# Mutating a minibinder against an HTH luxR-type domain-containing protein

The target was an HTH luxR-type domain-containing protein from Streptomycetaceae.

Target sequence: MTAERSTADILEAAVHVREAARSATTGATGAGTVLEALSEVMEYDHASLARWDARRGRHTTLAGSYPGDATAYIETRLHHDPVFPVLRSPARGGLWLGDVPRPLLAASPGFRDVLRPLGIEDGVAQCLFAADGRYVGMLNVSTRRPRRAPDPARAVVTLLTEALAAAVDPRTGPTPEDATAPAPAPRPGGLSPRELQVLAELTTGRTNREIAERLYITPRTVGTHIEHILAKLDVPNRAAAAARAAAWGIEPAP

Starting binder sequence: MSKKEKREIRKEKLEKKLRKFLEEKLAIYAERGKEFSDLGFGDNKEETIENLLKIAMDELDKQ

Predicted starting complex, target first:
């Protein structure tokens, strides 16, 4: 059992995290110094700071202490996880484990197969956005200790997200050759943009004809999209796909 | 200078440093359209700063 950090210690540590992030952004120090400073804000058993590689459609870990299979999950599978659309909300301060709806956690291979075996009781998955709105990377922090409320550490992590985003953004030096239009946001289950639109329409109980009319495509094309959705989500029928989408909070445009 | 006076000077310097940090970060937070109440320490920037600093400074006084 360890003593809780005082609020003064947490705030002072937050200043150090900001300084470490700025130093990492300029290349004066490595991303590992950011995670070291973060350990003064909150006790953690594992943490990682990962950059989004838009060309490859995956994350690249800049620093981290997760075991190899968890690191691999973060790098290649997390952006396909059912929780990821919730994580992507720019208005959200971060997705803390206790804030995730239980049905969504149960559907998450990241929670079920990675976090639970590590004994994780709390943590945050925080998407990082550049000032221009580009998705640039992710902070993951995991602990076996329950959190308290209110939690100054949680507030501090939220307030540091812009500094962390700058530290992982590949545009801190020469413009990368692949810096074109922003990479598309990763999608649940690897669905295409059109497949996601079709999935959202399923939540309302619309027929293929009705969906086709709304999306300006044919009912046959809608049927093809549904077949692909069922395969990609590994669900047996459209009712199950609709239930999955509703649990994820996916809704059609008005 | 007494031990108590040295502690009070360090506390004042820390409070000033932390206040500057919070002003900066909460201004960015507000610029991005986020709700201050979601942080859990007040309904606006000024309340959030004062509540966090009060908690921090009260903890130092107990040491």
């Amino acid at each position: 059992m360890t003593a809780e950090r005082s609020t003064a210690d947490i705030l002072e540590a937050a200043v150090h995290v900001r300084e470490a992030a700025r130093s990492a952004t300029t290349g004066a120090t490595g991303a590992g110094t950011v995670l070291e400073a973060l350990s003064e804000v909150m006790e953690y058993d594992h943490a990682s700071l990962a950059r989004w590689d838009a060309r490859r459609g995956r994350h690249t870990t800049l620093a981290g202490s997760y075991p190899g299979d968890a690191t691999a999950y973060i790098e290649t599978r997390l952006h396909h996880d059912p929780v990821f659309p919730v994580l992507r909300s720019p208005a959200r301060g971060g997705l803390w484990l206790g804030d995730v709806p239980r049905p969504l956690l149960a559907a998450s291979p990241g929670f079920r197969d990675v976090l639970r075996p590590l004994g994780i009781e709390d943590g945050v998955a925080q998407c990082l956005f550049a000032a221009d709105g580009r998705y640039v990377g992710m902070l993951n922090v995991s602990t076996r200790r329950p959190r308290r409320a209110p939690d100054p550490a949680r507030a501090v992590v939220t307030l540091l997200t812009e500094a962390l985003a700058a530290a992982v953004d590949p545009r801190t030096g020469p413009t990368p050759e692949d810096a074109t239009a922003p990479a598309p946001a990763p999608r649940p289950g690897g669905l295409s943009p059109r497949e996601l639109q079709v999935l959202a329409e399923l939540t309302t109980g619309r027929t293929n004809r009705e969906i086709a009319e709304r999306l300006y495509i044919t009912p046959r094309t809608v049927g093809t999209h549904i077949e692909h959705i069922l395969a990609k989500l590994d669900v047996p029928n459209r009712a199950a796909a609709a239930a999955r989408a509703a649990a994820w909070g996916i809704e059609p445009a008005p | 200078m007494s031990k108590k006076e040295k502690r009070e000077i360090r506390k004042e310097k820390l409070e000033k440093k932390l206040r500057k940090f919070l002003e900066e970060k909460l201004a960015i937070y507000a610029e991005r359209g986020k709700e201050f109440s979601d942080l859990g320490f007040g309904d606006n920037k000024e309340e959030t700063i004062e509540n966090l600093l009060k908690i921090a400074m009260d903890e130092l006084d107990k040491q």

All structures and binding outcomes below were predicted by computation, and none was measured.

## Design 1: L18H+K34H

The L18H+K34H variant was predicted to bind far more weakly than the starting binder, the first incumbent. Binder L18, in helix 1, had rested against target L11, and binder K34, in the loop, against target A91. With both histidines present, the binder could not be placed reliably, and neither mutation could be blamed individually.

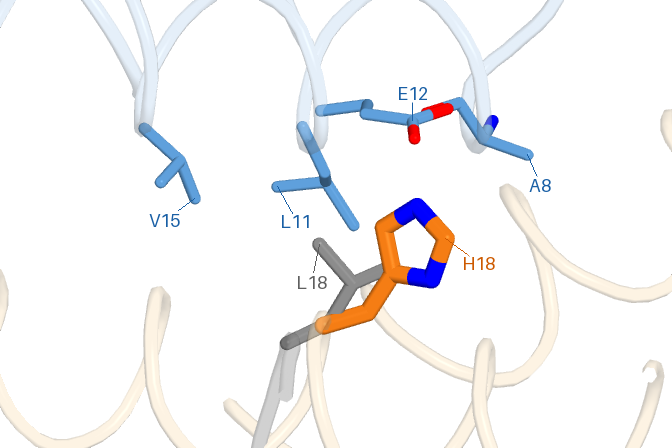
L18H overlaid on the earlier pose, with the old side chain gray, the new one orange, and target A8, L11, E12 and V15 blue. Dashes in these pictures mark polar contacts in a single prediction; the text goes by what most predictions agree on, which may be fewer bonds.

## Design 2: R32M

For the binder carrying R32M, predicted association was strongly disfavored relative to the incumbent. The helix 1 arginine had lain against target E162, whereas methionine only grazed target R88 and F129 in an altered pose. A positive side chain near that glutamate may have helped orient the binder.

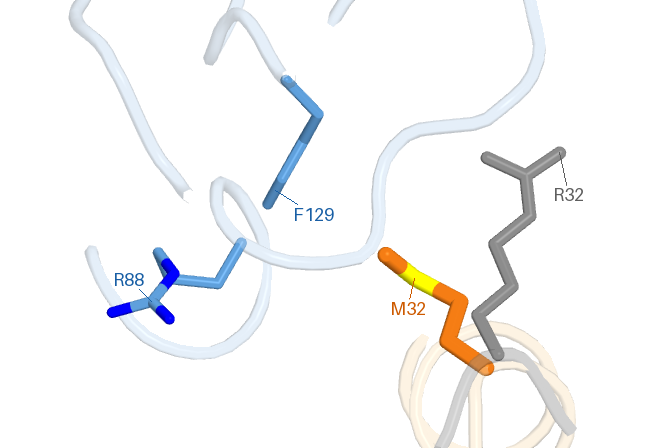
R32M near target R88 and F129, with the old binder overlaid on the new pose.

## Design 3: L18H+K25T

When L18H+K25T was applied, predicted binding went up, and this design became the incumbent. Histidine preserved the contact with target L11. Binder K25 had formed a salt bridge to target E162, but also lay against target R18 and near target R22, both positive like itself. Threonine retained only the packing against target L159.

Elsewhere, binder K17 gained a salt bridge to target E12, binder L22 and L52 met target L11 and P152 respectively, and binder E24 lost its salt bridge to target R22. Relief of charge repulsion may have contributed, although neither mutation was tested alone.

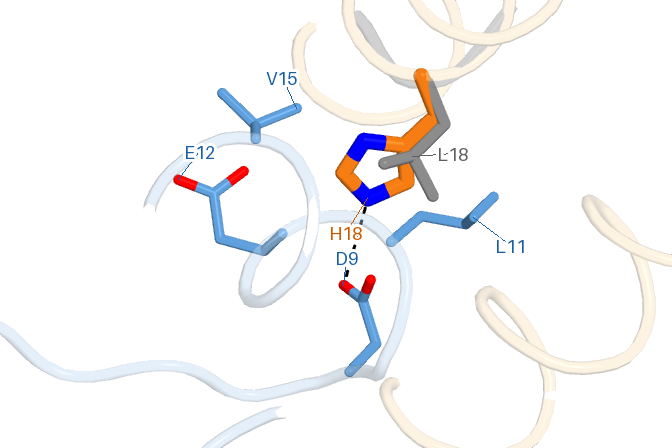
L18H beside target D9, L11, E12 and V15.

## Design 4: K34V+E59L

With K34V+E59L, modelled binding got much worse. In the incumbent, binder K34 touched target A91, and binder E59, in helix 2, only brushed target A8. Replacing both charged side chains with hydrophobic ones left no dependable pose, a larger effect than those modest contacts could explain.

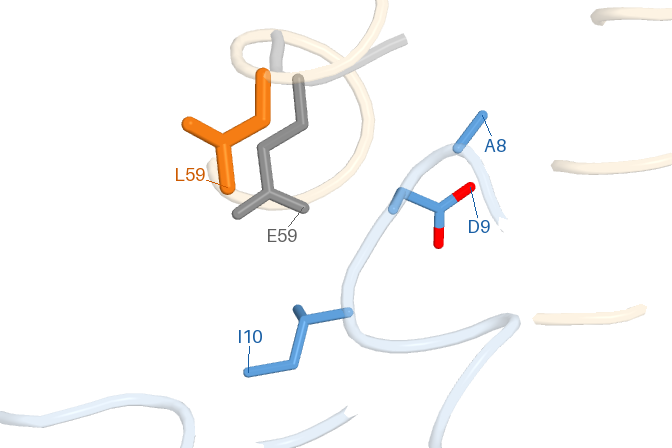
E59L overlaid on the earlier pose, near target A8, D9 and I10.

## Design 5: R32V

The computed verdict on R32V was strongly detrimental. The arginine had reached target A131 in the incumbent, but valine made no lasting contact. Since the longer methionine had also fared badly, the position seemed to need arginine's polar, charged tip as well as its reach.

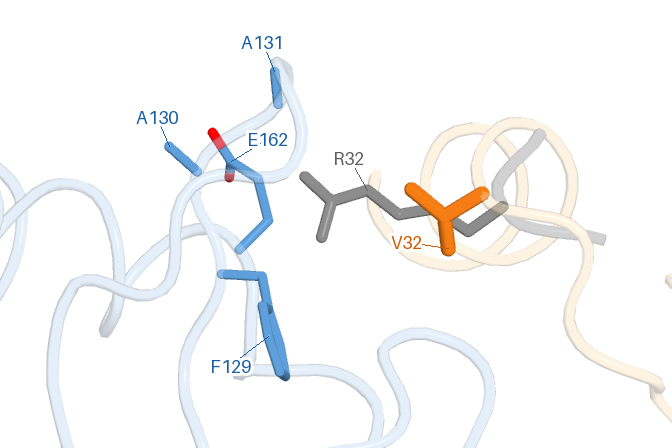
R32V with target F129, A130, A131 and E162.

## Design 6: H18N+K34W

Association of the H18N+K34W binder was predicted to be much less favorable than the incumbent's. Asparagine still touched target L11. Tryptophan kept the lysine's contact with target A91, added target P90 and T161, and hydrogen-bonded to the P90 backbone. However, binder K17, Y29 and F41 lost contact with target V15, T158 and P150 respectively, so the local gains may have come at the expense of the wider fit.

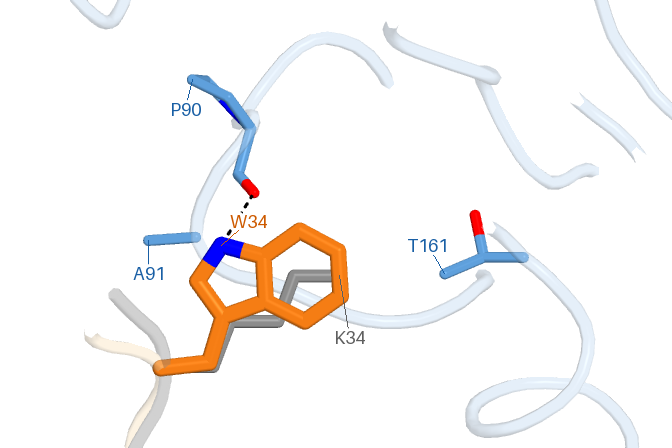
K34W near target P90, A91 and T161, with the old binder overlaid on the new pose.

## Design 7: F21Y

Once F21Y was introduced, predicted binding fell sharply. The helix 1 phenylalanine had nestled among target A14, V15, R18 and L160, whereas the tyrosine variant had no trustworthy placement. Tyrosine adds only a hydroxyl, which suggested that this largely apolar site could not accommodate a polar group at the ring's tip.

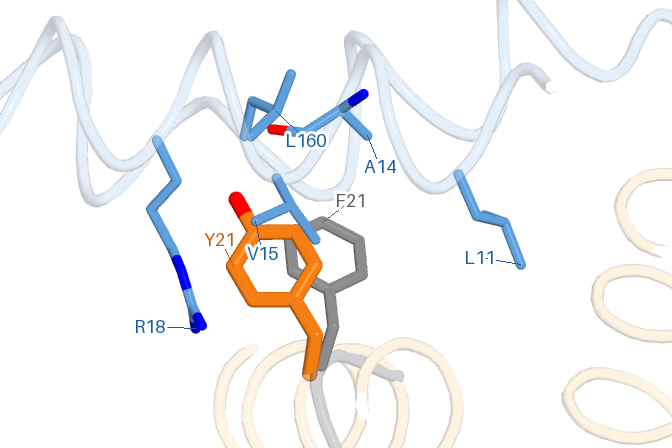
F21Y overlaid on the earlier pose, among target L11, A14, V15, R18 and L160.

## Design 8: E59N

As for E59N, computed binding got worse. Asparagine packed against target A8, which the glutamate had only skimmed, so the contacts did not explain the decline. Glutamate's length or negative charge may have suited the start of this target helix better.

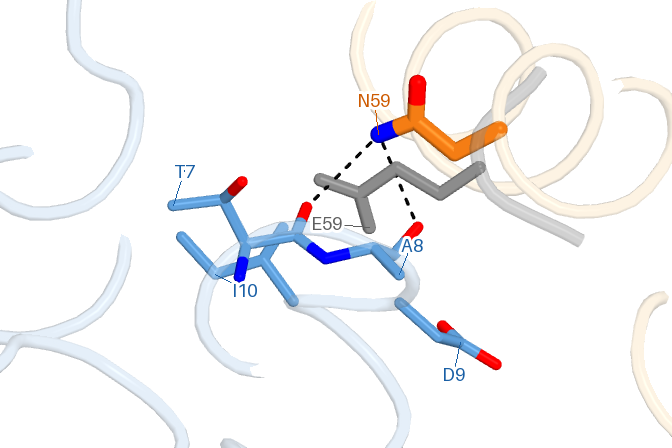
E59N beside target T7, A8, D9 and I10.

## Design 9: R32F+K34W

R32F+K34W was judged highly detrimental to predicted binding. Phenylalanine gave up the arginine's contact with target A131 and only glanced off target P90 and F129. Tryptophan again hydrogen-bonded to the target P90 backbone, spreading beyond target A91 onto P90, R92, G93 and T158.

Meanwhile, binder L39, F41 and L52 parted from target L159, P150 and P152 respectively. Both K34W designs thus traded away contacts elsewhere, though here the loss of binder R32 might alone have explained the result.

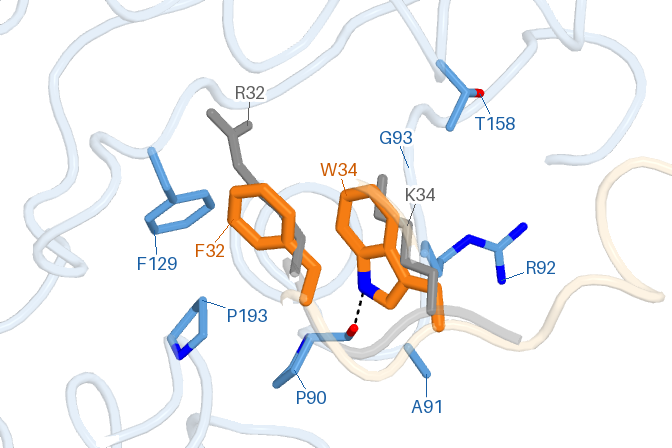
R32F+K34W near target P90, A91, R92, G93, F129 and T158, with the old binder overlaid on the new pose.

## Design 10: L14M+F21R

For the binder carrying L14M+F21R, modelled association was heavily disfavored, and no reliable pose emerged. Binder L14 had made only marginal contact with target E12, while binder F21 had filled the site between target A14, V15, R18 and L160. Putting a positive charge into that site, beside a target arginine, was the likelier cause, although it was not isolated.

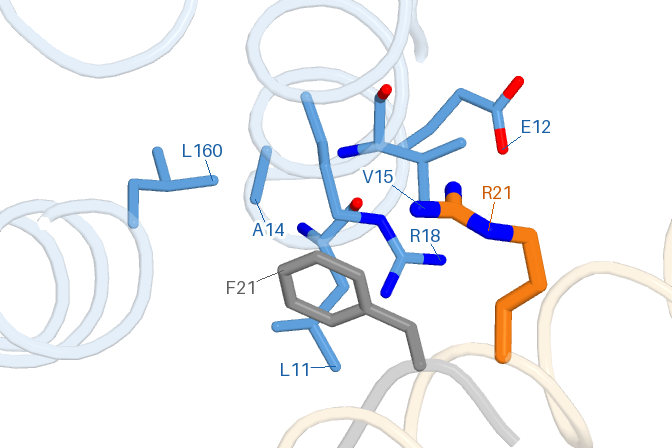
F21R overlaid on the earlier pose, among target A14, V15, R18 and L160.

## Design 11: L22F+L39Y

When L22F+L39Y was applied, expected binding dropped steeply. Binder L22 had leaned on target L11, and the binder's loop residue L39 on target A155, T158 and L159. The variant's position on the target was uncertain. One or both aromatic rings may have been too bulky for spaces that suited leucine.

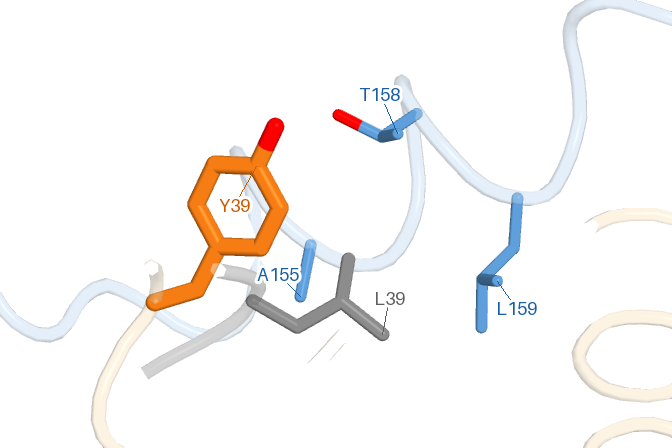
L39Y overlaid on the earlier pose, beside target A155, T158 and L159.

## Design 12: F21W

In the case of F21W, predicted binding worsened. Tryptophan kept the phenylalanine's contacts with target A14, V15, R18 and L160 and added target L159. Binder T25 gained a hydrogen bond to target R18 and binder R32 met target E162, while binder K34 left target A91. The site apparently tolerated a larger ring better than tyrosine's hydroxyl, but the added contacts did not amount to a better fit.

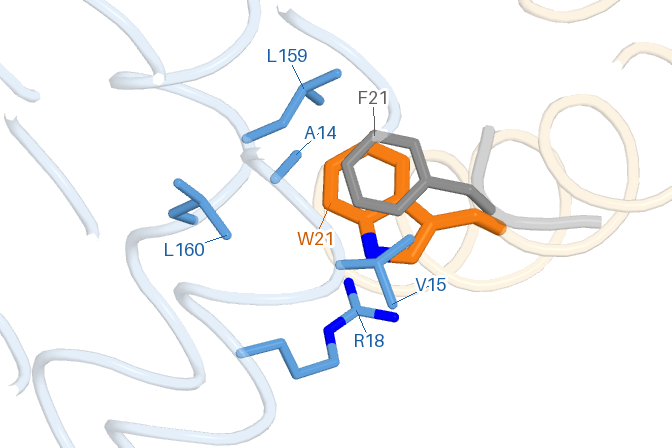
F21W among target A14, V15, R18, L159 and L160.

## Design 13: N44T

The predicted verdict on N44T was beneficial, and it joined L18H+K25T in the new incumbent. Neither asparagine nor threonine at this loop position touched the target consistently. Elsewhere, binder H18 gained a hydrogen bond to the backbone of target E12, and binder E24 and T25 settled against target R18. Binder K34, F41 and L52 lost their packing against target A91, P150 and P152 respectively.

The effect was presumably indirect. Threonine, branched close to the backbone, may have reshaped the loop and changed how helix 1 sat.

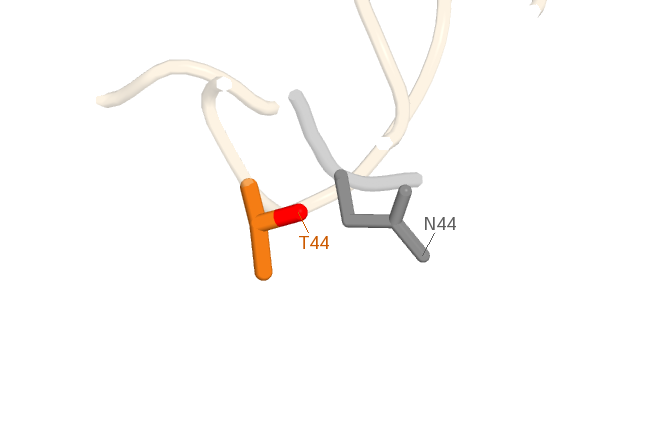
N44T, with no target residue close enough to be drawn.

## Design 14: F21L+E59F

With F21L+E59F, computed association was far less favorable than the incumbent's, and the binder found no convincing pose. Leucine removed the aromatic ring that had contacted target A14, V15, R18 and L160. In this incumbent, binder E59 lay against target S6 and T7, hydrogen-bonding to the T7 side chain and to the backbone of target T7 and A8. A phenylalanine side chain could not make those bonds, so either mutation could have been costly.

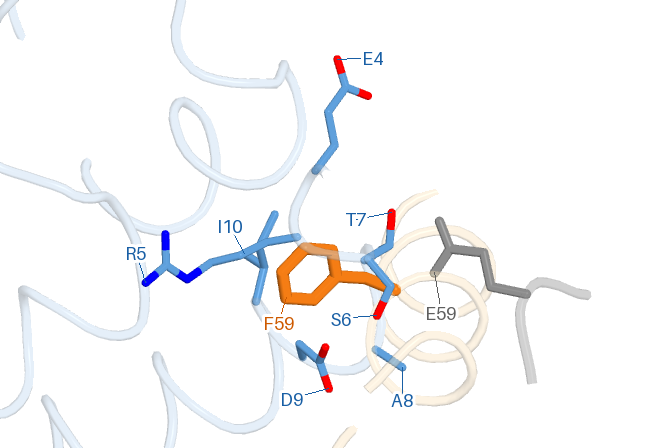
E59F overlaid on the earlier pose, alongside target E4 through I10.

## Design 15: L26Y

When L26Y was introduced, modelled binding went down. Tyrosine contacted target L159, as leucine had. Binder Y29 and F36 gained contacts with target E162 and L159 respectively, and binder T25 swapped its packing against target R18 for a hydrogen bond. However, binder H18 lost its bond to the target E12 backbone, and binder E24 its packing against target R18. The larger ring may have nudged helix 1, undoing the gains that accompanied N44T.

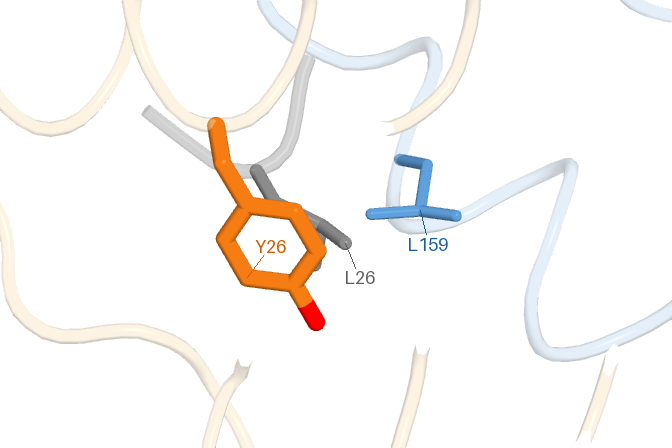
L26Y beside target L159.

## Design 16: E24F+E59M

When it came to E24F+E59M, predicted binding got far worse, and the complex could not be modelled with confidence. Binder E24 had packed against target R18 and formed a salt bridge with it, while binder E59 had hydrogen-bonded to target T7 and A8. The hydrophobic replacements probably removed polar anchors from both binder helices, though their separate costs remained unknown.

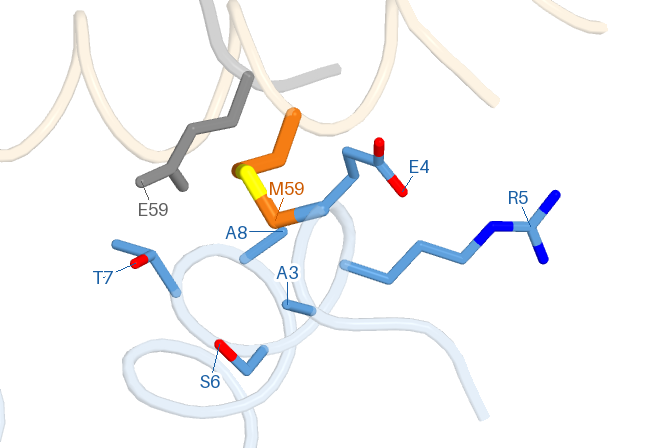
E59M alongside target A3 through A8.

## What the predictions favored

The best design carried L18H+K25T+N44T. Its interface was modelled confidently, and it was predicted to bind far better than the starting binder.

Final binder sequence: MSKKEKREIRKEKLEKKHRKFLEETLAIYAERGKEFSDLGFGDTKEETIENLLKIAMDELDKQ

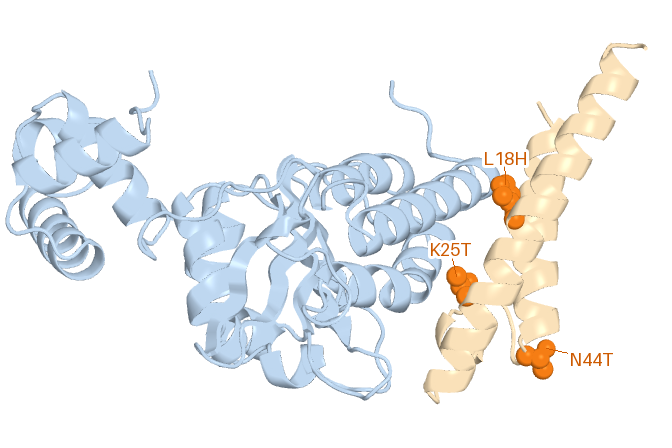
The final complex, with the target pale blue, the binder pale orange, and the side chains changed by L18H+K25T+N44T as orange spheres.

The predictions favored a hydrophobic center of closely fitted side chains. Binder F21 sat among target A14, V15, R18 and L160, with binder L22 on target L11. Binder L26, Y29, L39 and F41 together covered target D151, P152, A155, T158 and L159, while binder I55, A56 and L60 covered target T7 and A8.

Around that center, the favored residues were polar. Binder K17 and H18 engaged target E12, binder E24 and the small, neutral T25 met target R18, and binder E59 hydrogen-bonded to target T7 and A8. The long, basic binder residues R32 and K34 reached the target backbone at F129 and P90 respectively. Away from the interface, threonine was preferred over asparagine at binder position 44.

Single mutations gave the clearest support for binder F21, L26, R32, T44 and E59, while the other preferences rested on paired mutations or contacts alone. Overall, the predictions favored avoiding added polarity or bulk at binder position 21, aromatic rings in place of the central leucines, and hydrophobic replacements for the charged residues at the rim.